# Designing a minibinder against barnase inhibitor

The target is a bacterial barnase inhibitor.

Target sequence: MTIILHFLRYIGRITMLTFTIDLTTVHSYFGLHEHLKEVFSLPDWYGRNMDALWDMLHCAFDEPATIEVIGVNGVRKDLKDVVRRLQLVLSYLEEEDGVLISYVRS

Starting binder sequence: SDIEEFFRLLEEFIENADSMSEEELEKLYEKVRRIAQRMLASGAPEEILAIILSFYRALHEAIKEKQ

Co-folded model of the target and the binder:
Amino acid sequence: MTIILHFLRYIGRITMLTFTIDLTTVHSYFGLHEHLKEVFSLPDWYGRNMDALWDMLHCAFDEPATIEVIGVNGVRKDLKDVVRRLQLVLSYLEEEDGVLISYVRS
Amino acid sequence: SDIEEFFRLLEEFIENADSMSEEELEKLYEKVRRIAQRMLASGAPEEILAIILSFYRALHEAIKEKQ
Repeated sequence: MTIILHFLRYIGRITMLTFTIDLTTVHSYFGLHEHLKEVFSLPDWYGRNMDALWDMLHCAFDEPATIEVIGVNGVRKDLKDVVRRLQLVLSYLEEEDGVLISYVRS
Repeated sequence: SDIEEFFRLLEEFIENADSMSEEELEKLYEKVRRIAQRMLASGAPEEILAIILSFYRALHEAIKEKQ
């Protein structure tokens, strides 16, 4: 009973973070990282690689967070490898930080 | 309904969290993930999504504490 009352009081203060990665707008390796920079408000000095992305996002979210990913299946052939690496980073964010990752059909 | 199942799962956690094993918590976590993904896909209200994501994160923390 007490735990339920505590949780109900907590609900009144809940906010969430929502991020959308729309790969249908991405047409180059540089374009991918410019998109990620915009989505996550990364600084201009952000290194444009997946290790840098992990470093910027790991433990970065103080609120419950979700990342939606649109258009994975339609990416250009030459981007499939880097998108696969992005998916790996996102899986680590879910595993390590409890970020919900959702892949939306295009 | 997904909302009814969500609140049932939330009540289960609230009442039993201290006695739940890591395996039981992981099963609950996967059920909440599936509900959350369906509700995101269907465009559920932000208030409901915020509640679900808060619980999802609490379950993640509870699992980490058992490890």

All structures here are modeled, so every effect on binding is a prediction rather than a measurement.

## 1. Y29K/R57K/H60V

In the binder's second helix, Y29 grazes target E94 and G98. In its third, R57 hydrogen-bonds to the target backbone at F61 and E63, and H60 at E95 and G98. What happens with two lysines and a valine here?

Result: The mutant is a better predicted binder and becomes the working design. K29 forms a salt bridge with target E95, K57 bonds to the backbone of target F61 and D97, and V60 rests against target E96 and G98. Binder R33 loses its salt bridge to target E94. Lysine plausibly suits this acidic patch, though no single mutation can be credited.

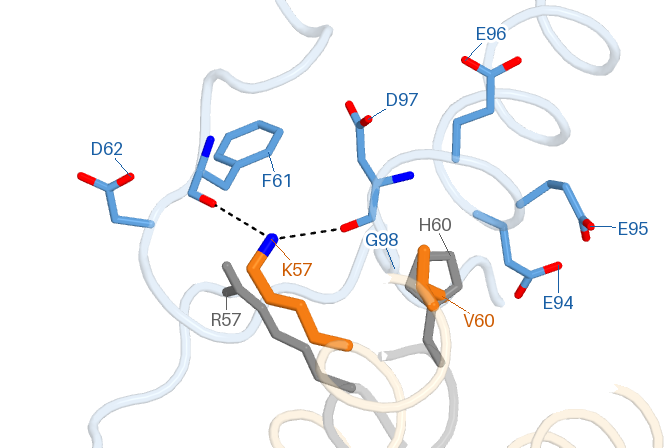
H60V and R57K near target F61, D62 and E94 to G98, with old side chains gray, new ones orange and target residues blue. Only one of the repeated predictions is pictured each time, with dashes for its possible hydrogen bonds; a bond that most other predictions lack is treated as absent in the text.

## 2. I51R/L53K

In the third helix, I51 touches target L8 and I11, while L53 meets target M16, P64 and L100. Can these positions take positive charges?

Result: The pair is predicted to destabilize the complex and is dropped. The binder shifts, R51 finds no lasting partner, and K53 hydrogen-bonds to target T66 but leaves M16 and P64. Charges probably fit this greasy surface badly.

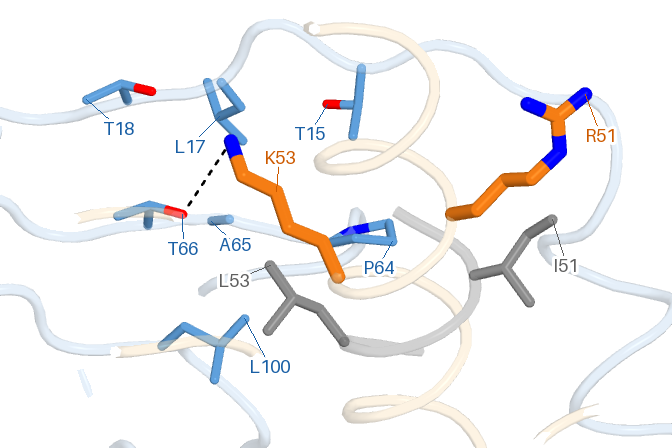
L53K and I51R with target P64, T66 and L100.

## 3. L53Y/S54V/K64E

Beside L53 and its nonpolar partners, binder S54 brushes target I14 and P64. Farther along, K64 hydrogen-bonds to the backbone of target E96. How do added bulk and a reversed charge fare?

Result: Predicted binding is far poorer, and the mutant is discarded. No reliable binding arrangement emerges. Tyrosine may crowd the interface, or glutamate may repel target E96.

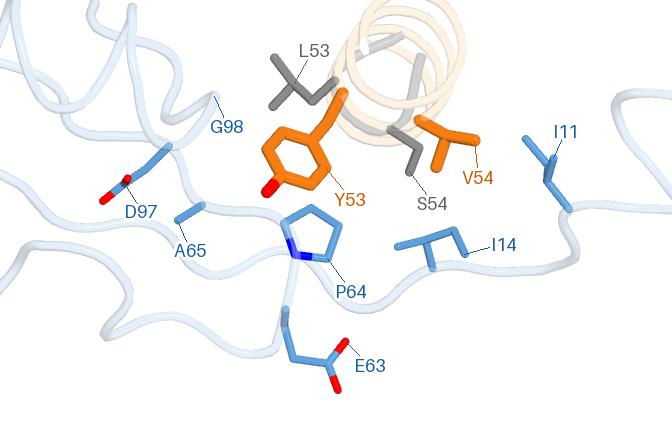
L53Y and S54V near target I11, I14 and P64.

## 4. L40Q/L53K/K64R

Binder L40, in the second helix, lightly touches target T66, E68, L100 and S102. L53 lies against target M16, P64 and L100, and K64 against E96. What if both leucines turn polar and the lysine becomes arginine?

Result: The mutations are predicted to destabilize the complex greatly and are not kept. The model cannot place the binder with confidence. L53K is a suspect, having also appeared in mutant 2, but it is never tested alone.

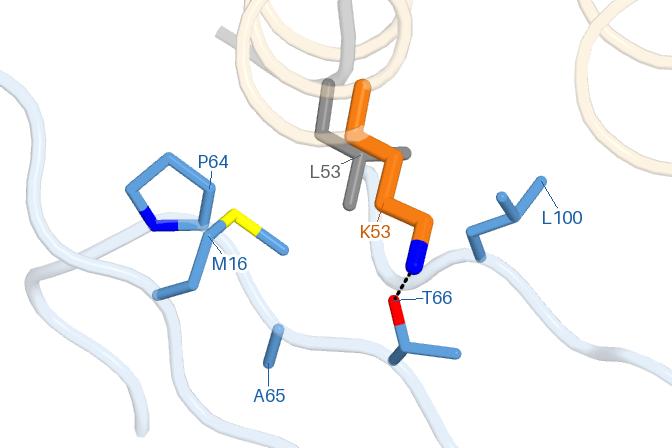
L53K among target M16, P64, T66 and L100.

## 5. L40E/L49A/K64M

L40 sits near target E68, third-helix L49 covers target M16, and K64 bonds to target E96. What do an acid, a shorter side chain and a neutral one do here?

Result: This is a far poorer predicted binder, with no dependable placement, so it is set aside. Possible costs include repulsion from target E68, less cover for M16 and the loss of a positive charge near E96.

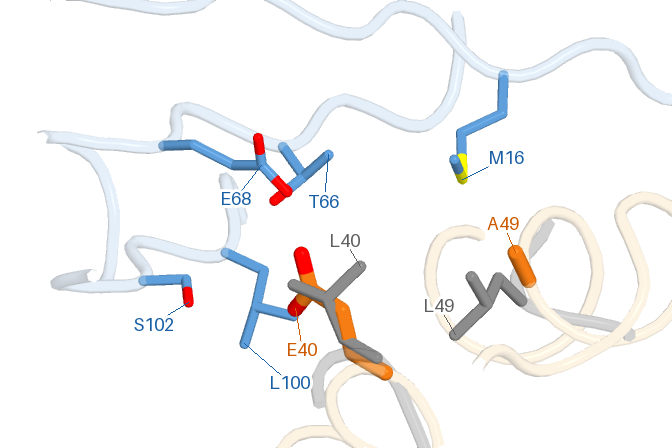
L40E and L49A, overlaid on the working design's pose, near target M16, T66 and E68.

## 6. L40K/L53I

L40 still only skims the target's strands, while L53 contacts target M16, P64 and L100. How does a lysine paired with an isoleucine compare?

Result: The pair is predicted to stabilize the complex and joins the working design. K40 reaches target S102, and I53 retains target P64 and L100. Isoleucine preserves leucine's size and nonpolar character, while lysine may suit the neighborhood of target E68, although no salt bridge appears at this stage.

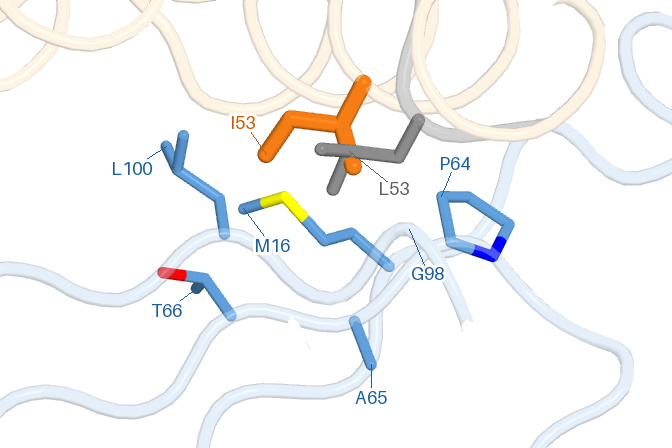
L53I with target M16, P64 and L100.

## 7. K57L/V60S/E61R

In the third helix, K57 bonds to the backbone of target F61 and D97, V60 touches target E96 and G98, and E61 has no regular partner. Can the positive charge move one turn along?

Result: The mutant is a poorer predicted binder and is rejected. L57 touches target E63, while S60 and R61 make only glancing contacts. Binder K29 loses its salt bridge as K64 gains one with target D97. Leucine's inability to replace lysine's hydrogen bonds probably contributes.

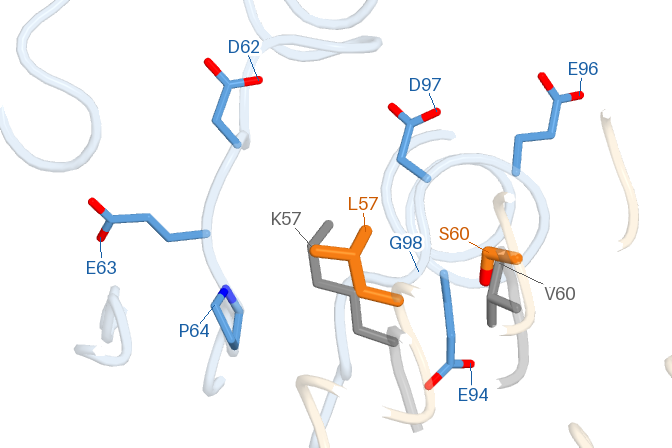
K57L and V60S near target E63, E96, D97 and G98.

## 8. A17F/A36V/E65R

Binder A36, in the second helix, lies against target L100. A17 and E65, in the first and third helices, have no consistent target contact. Is there room for larger side chains?

Result: Predicted binding falls steeply, and the working design stands. V36 still touches target L100, and the other two remain unengaged, so the contacts do not explain the loss.

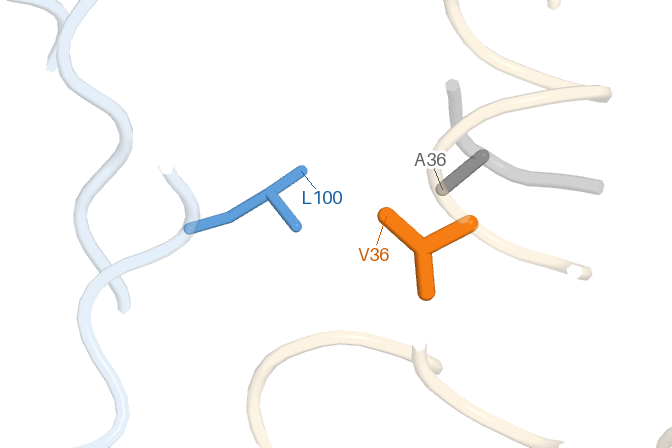
A36V beside target L100.

## 9. K29N/K57L

Binder K29 pairs with target E95, and K57 bonds to the backbone of target F61 and D97. What follows when both become neutral?

Result: The complex is predicted to be strongly destabilized, and neither mutation is kept. N29 loses touch with the target, while L57 meets target Y10. The drop is larger than in mutant 7, which shares K57L. This suggests K29 matters too, though the other mutations differ.

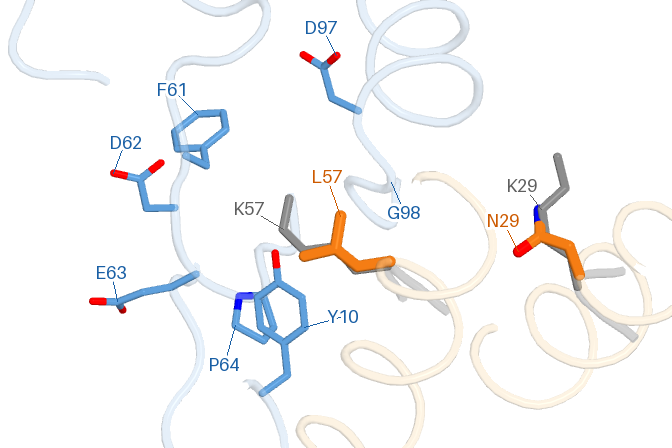
K57L and K29N, shown with target Y10, F61 and D97.

## 10. E46R/S54A/F55L

Along the third helix, E46 touches target M16, S54 grazes target P64, and F55 makes no sustained contact. What comes of arginine, alanine and leucine here?

Result: Predicted binding is essentially unchanged, and the mutations are not adopted. R46 hydrogen-bonds to target T18 and the M16 backbone, A54 meets target Y10 and P64, and L55 reaches target F7. The added contacts bring no clear benefit, perhaps because exposed hydrogen bonds compete with water.

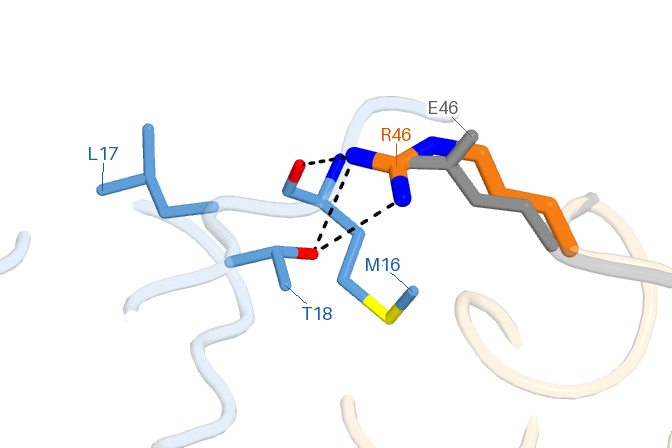
E46R beside target M16, L17 and T18.

## 11. A50T/I51A

Binder A50 contacts target I14 and M16, while its third-helix neighbor I51 now has no stable partner. What if the first grows and the second shrinks?

Result: The mutant is a better predicted binder and takes over as the working design. T50 sits against target I11 and M16, and A51 just reaches target L8 and I11. Redistributing the bulk may let the helix settle more comfortably, with threonine's methyl group facing nonpolar neighbors.

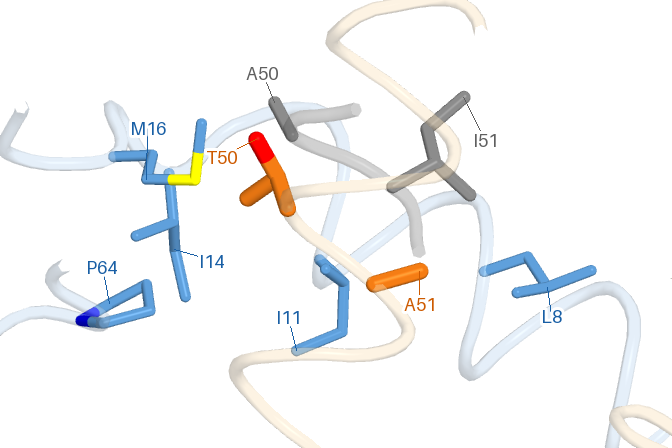
A50T and I51A near target L8, I11, I14 and M16.

## 12. F7H/I14A/I53F

In the binder's first helix, F7 touches target I4 and L8, and I14 touches target I3. Binder I53 meets target P64 and L100. How do histidine, alanine and phenylalanine compare?

Result: They are predicted to destabilize the complex substantially and are abandoned. H7 keeps only target I4, A14 still touches target I3, and F53 contacts target M16, T66 and L100. Binder A36 and Q37 lose target L100. The ring may crowd them out while the first helix gives up nonpolar surface.

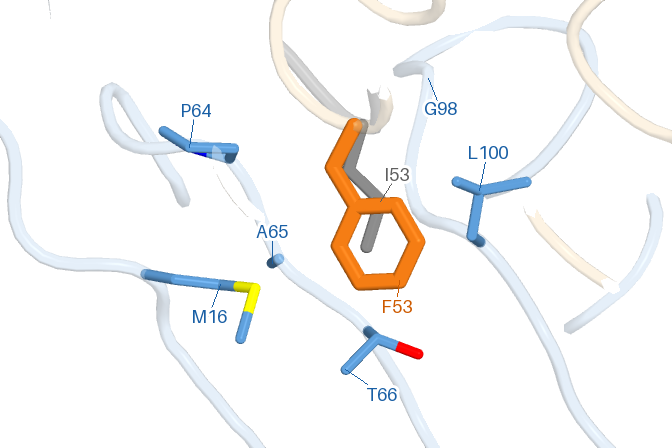
I53F among target M16, P64, T66 and L100.

## 13. L10I/I14W/R33N

First-helix L10 rests against target I4 and F7, and binder I14 against target I3. Second-helix R33 touches target E94. What do altered branching, a large ring and a short amide bring?

Result: Predicted binding is much poorer, with no trustworthy docking, and the working design stays. Tryptophan may be too bulky against the target's helix, but either other mutation could contribute.

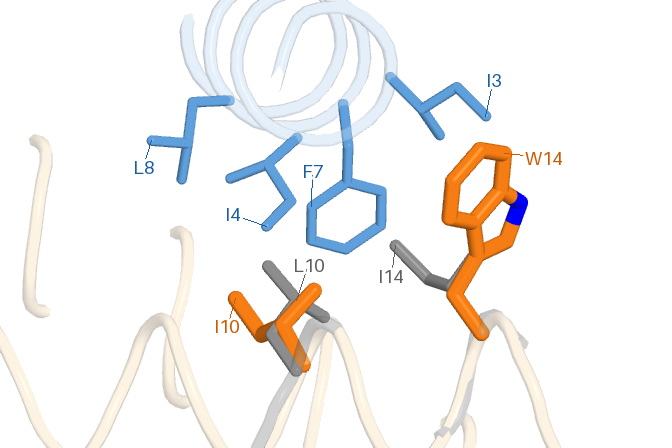
L10I and I14W, overlaid on the working design's pose, near target I3, I4, F7 and L8.

## 14. I14L/Q37L/F55L

Binder I14 touches target I3. Second-helix Q37 contacts target L100 and hydrogen-bonds to target E94 and the I101 backbone, while binder F55 has no steady partner. What happens when all three become leucine?

Result: The trio is predicted to stabilize the complex and is carried forward. L14 spans target I3, I4 and F7, L37 lies against target L100 and S102, and L55 stays unengaged. Better nonpolar packing seems to outweigh the lost hydrogen bonds.

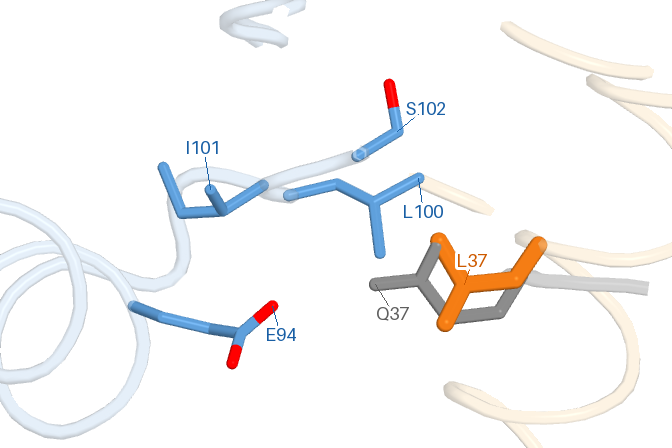
Q37L near target E94, L100, I101 and S102.

## 15. K31Q/E46R/S54T

Second-helix K31 has no persistent target contact, E46 brushes target M16, and S54 touches target I11. How does the binder respond to these polar replacements?

Result: The mutant is about as good a predicted binder, so the working design is retained. Q31 remains free, R46 again bonds to the target M16 backbone, and T54 adds target F7. Binder I53 loses a contact with target M16, so gains and losses may cancel.

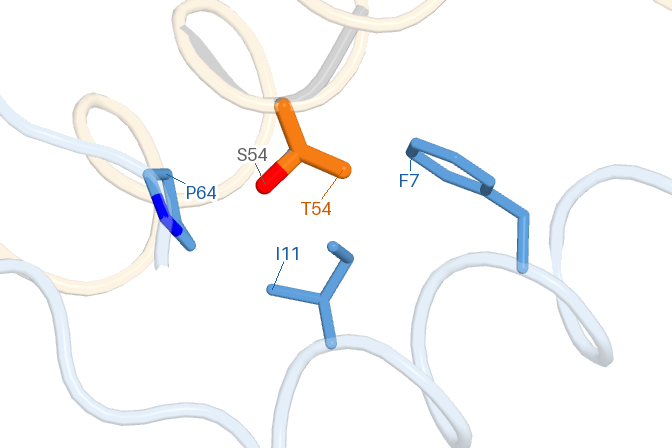
S54T near target F7, I11 and P64.

## 16. A36L/L49W

Binder A36 faces target L100, and L49 faces target M16. What does more nonpolar bulk do at these sites?

Result: It is predicted to destabilize the complex severely and is not kept. The model finds no convincing placement. Overfilling is plausible, especially as mutant 8 also enlarged position 36, but neither case isolates it.

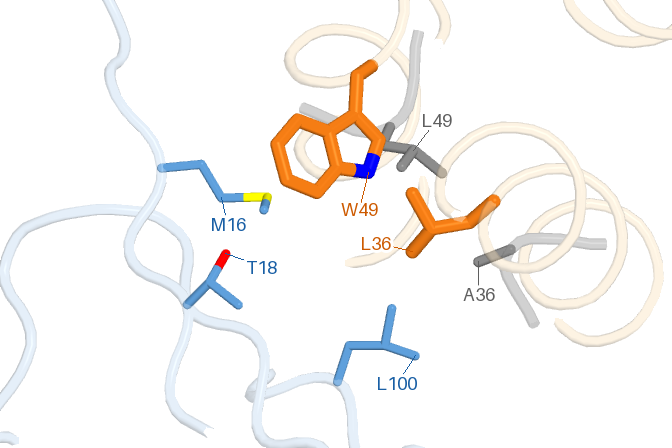
L49W and A36L near target M16, T18 and L100.

## 17. L10P/K64R

Binder L10 touches target F7, and K64 bonds to the backbone of target E96. What do proline and arginine change?

Result: The mutant is a far poorer predicted binder and is rejected. P10 contacts target I4 and F7, and R64 forms a salt bridge with target E96, but binder K57 loses its bond to target F61. Proline lacks a backbone amide hydrogen and probably disrupts the first helix, although K64R also featured in mutant 4.

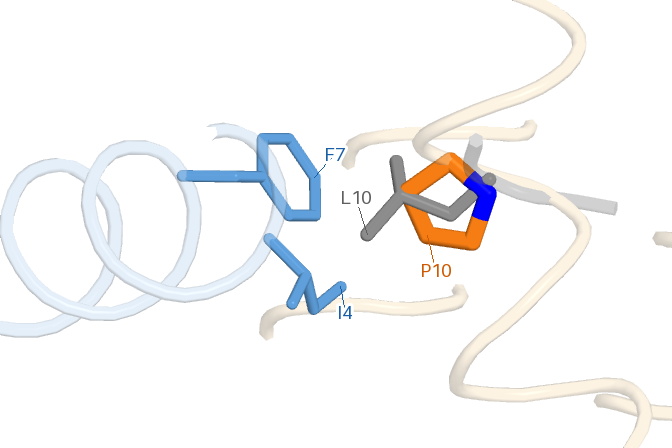
L10P beside target I4 and F7.

## What this target wants from a binder

The best design overall is mutant 14, a far better predicted binder than the start, with a confidently modeled interface. It carries I14L/Y29K/Q37L/L40K/A50T/I51A/L53I/F55L/R57K/H60V.

Final binder sequence: SDIEEFFRLLEEFLENADSMSEEELEKLKEKVRRIALRMKASGAPEEILTAIISLYKALVEAIKEKQ

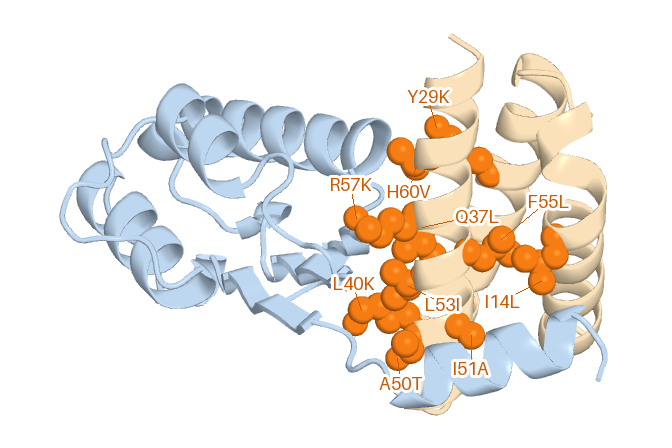
The final complex, with the target pale blue, the binder pale orange and side chains that differ from the start as orange spheres.

The predictions favor nonpolar side chains in two areas. Binder F7, L10 and L14 cover target I3, I4, F7 and L8. Binder A36, L37, L49, T50 and I53 cover the surface formed by target I11, M16, P64 and L100, with a small residue preferred at 36 and a medium aliphatic one at 53.

Around the acidic parts of the target, they favor lysines. In the final model, binder K29 pairs with target E95 and K40 with target E68, while K57 bonds to the target backbone at F61 and D97, and K64 at E96. Nearby, binder Y56 and V60 lie against target G98.

They disfavor charges at binder positions 51 and 53, large rings at 14, 49 and 53, acids at 40 and 64, proline in the first helix, and removal of K29 or K57. Extra contacts from positions 46 and 54 bring no clear predicted gain. Because every mutant combines mutations, these preferences are inferences from groups of changes.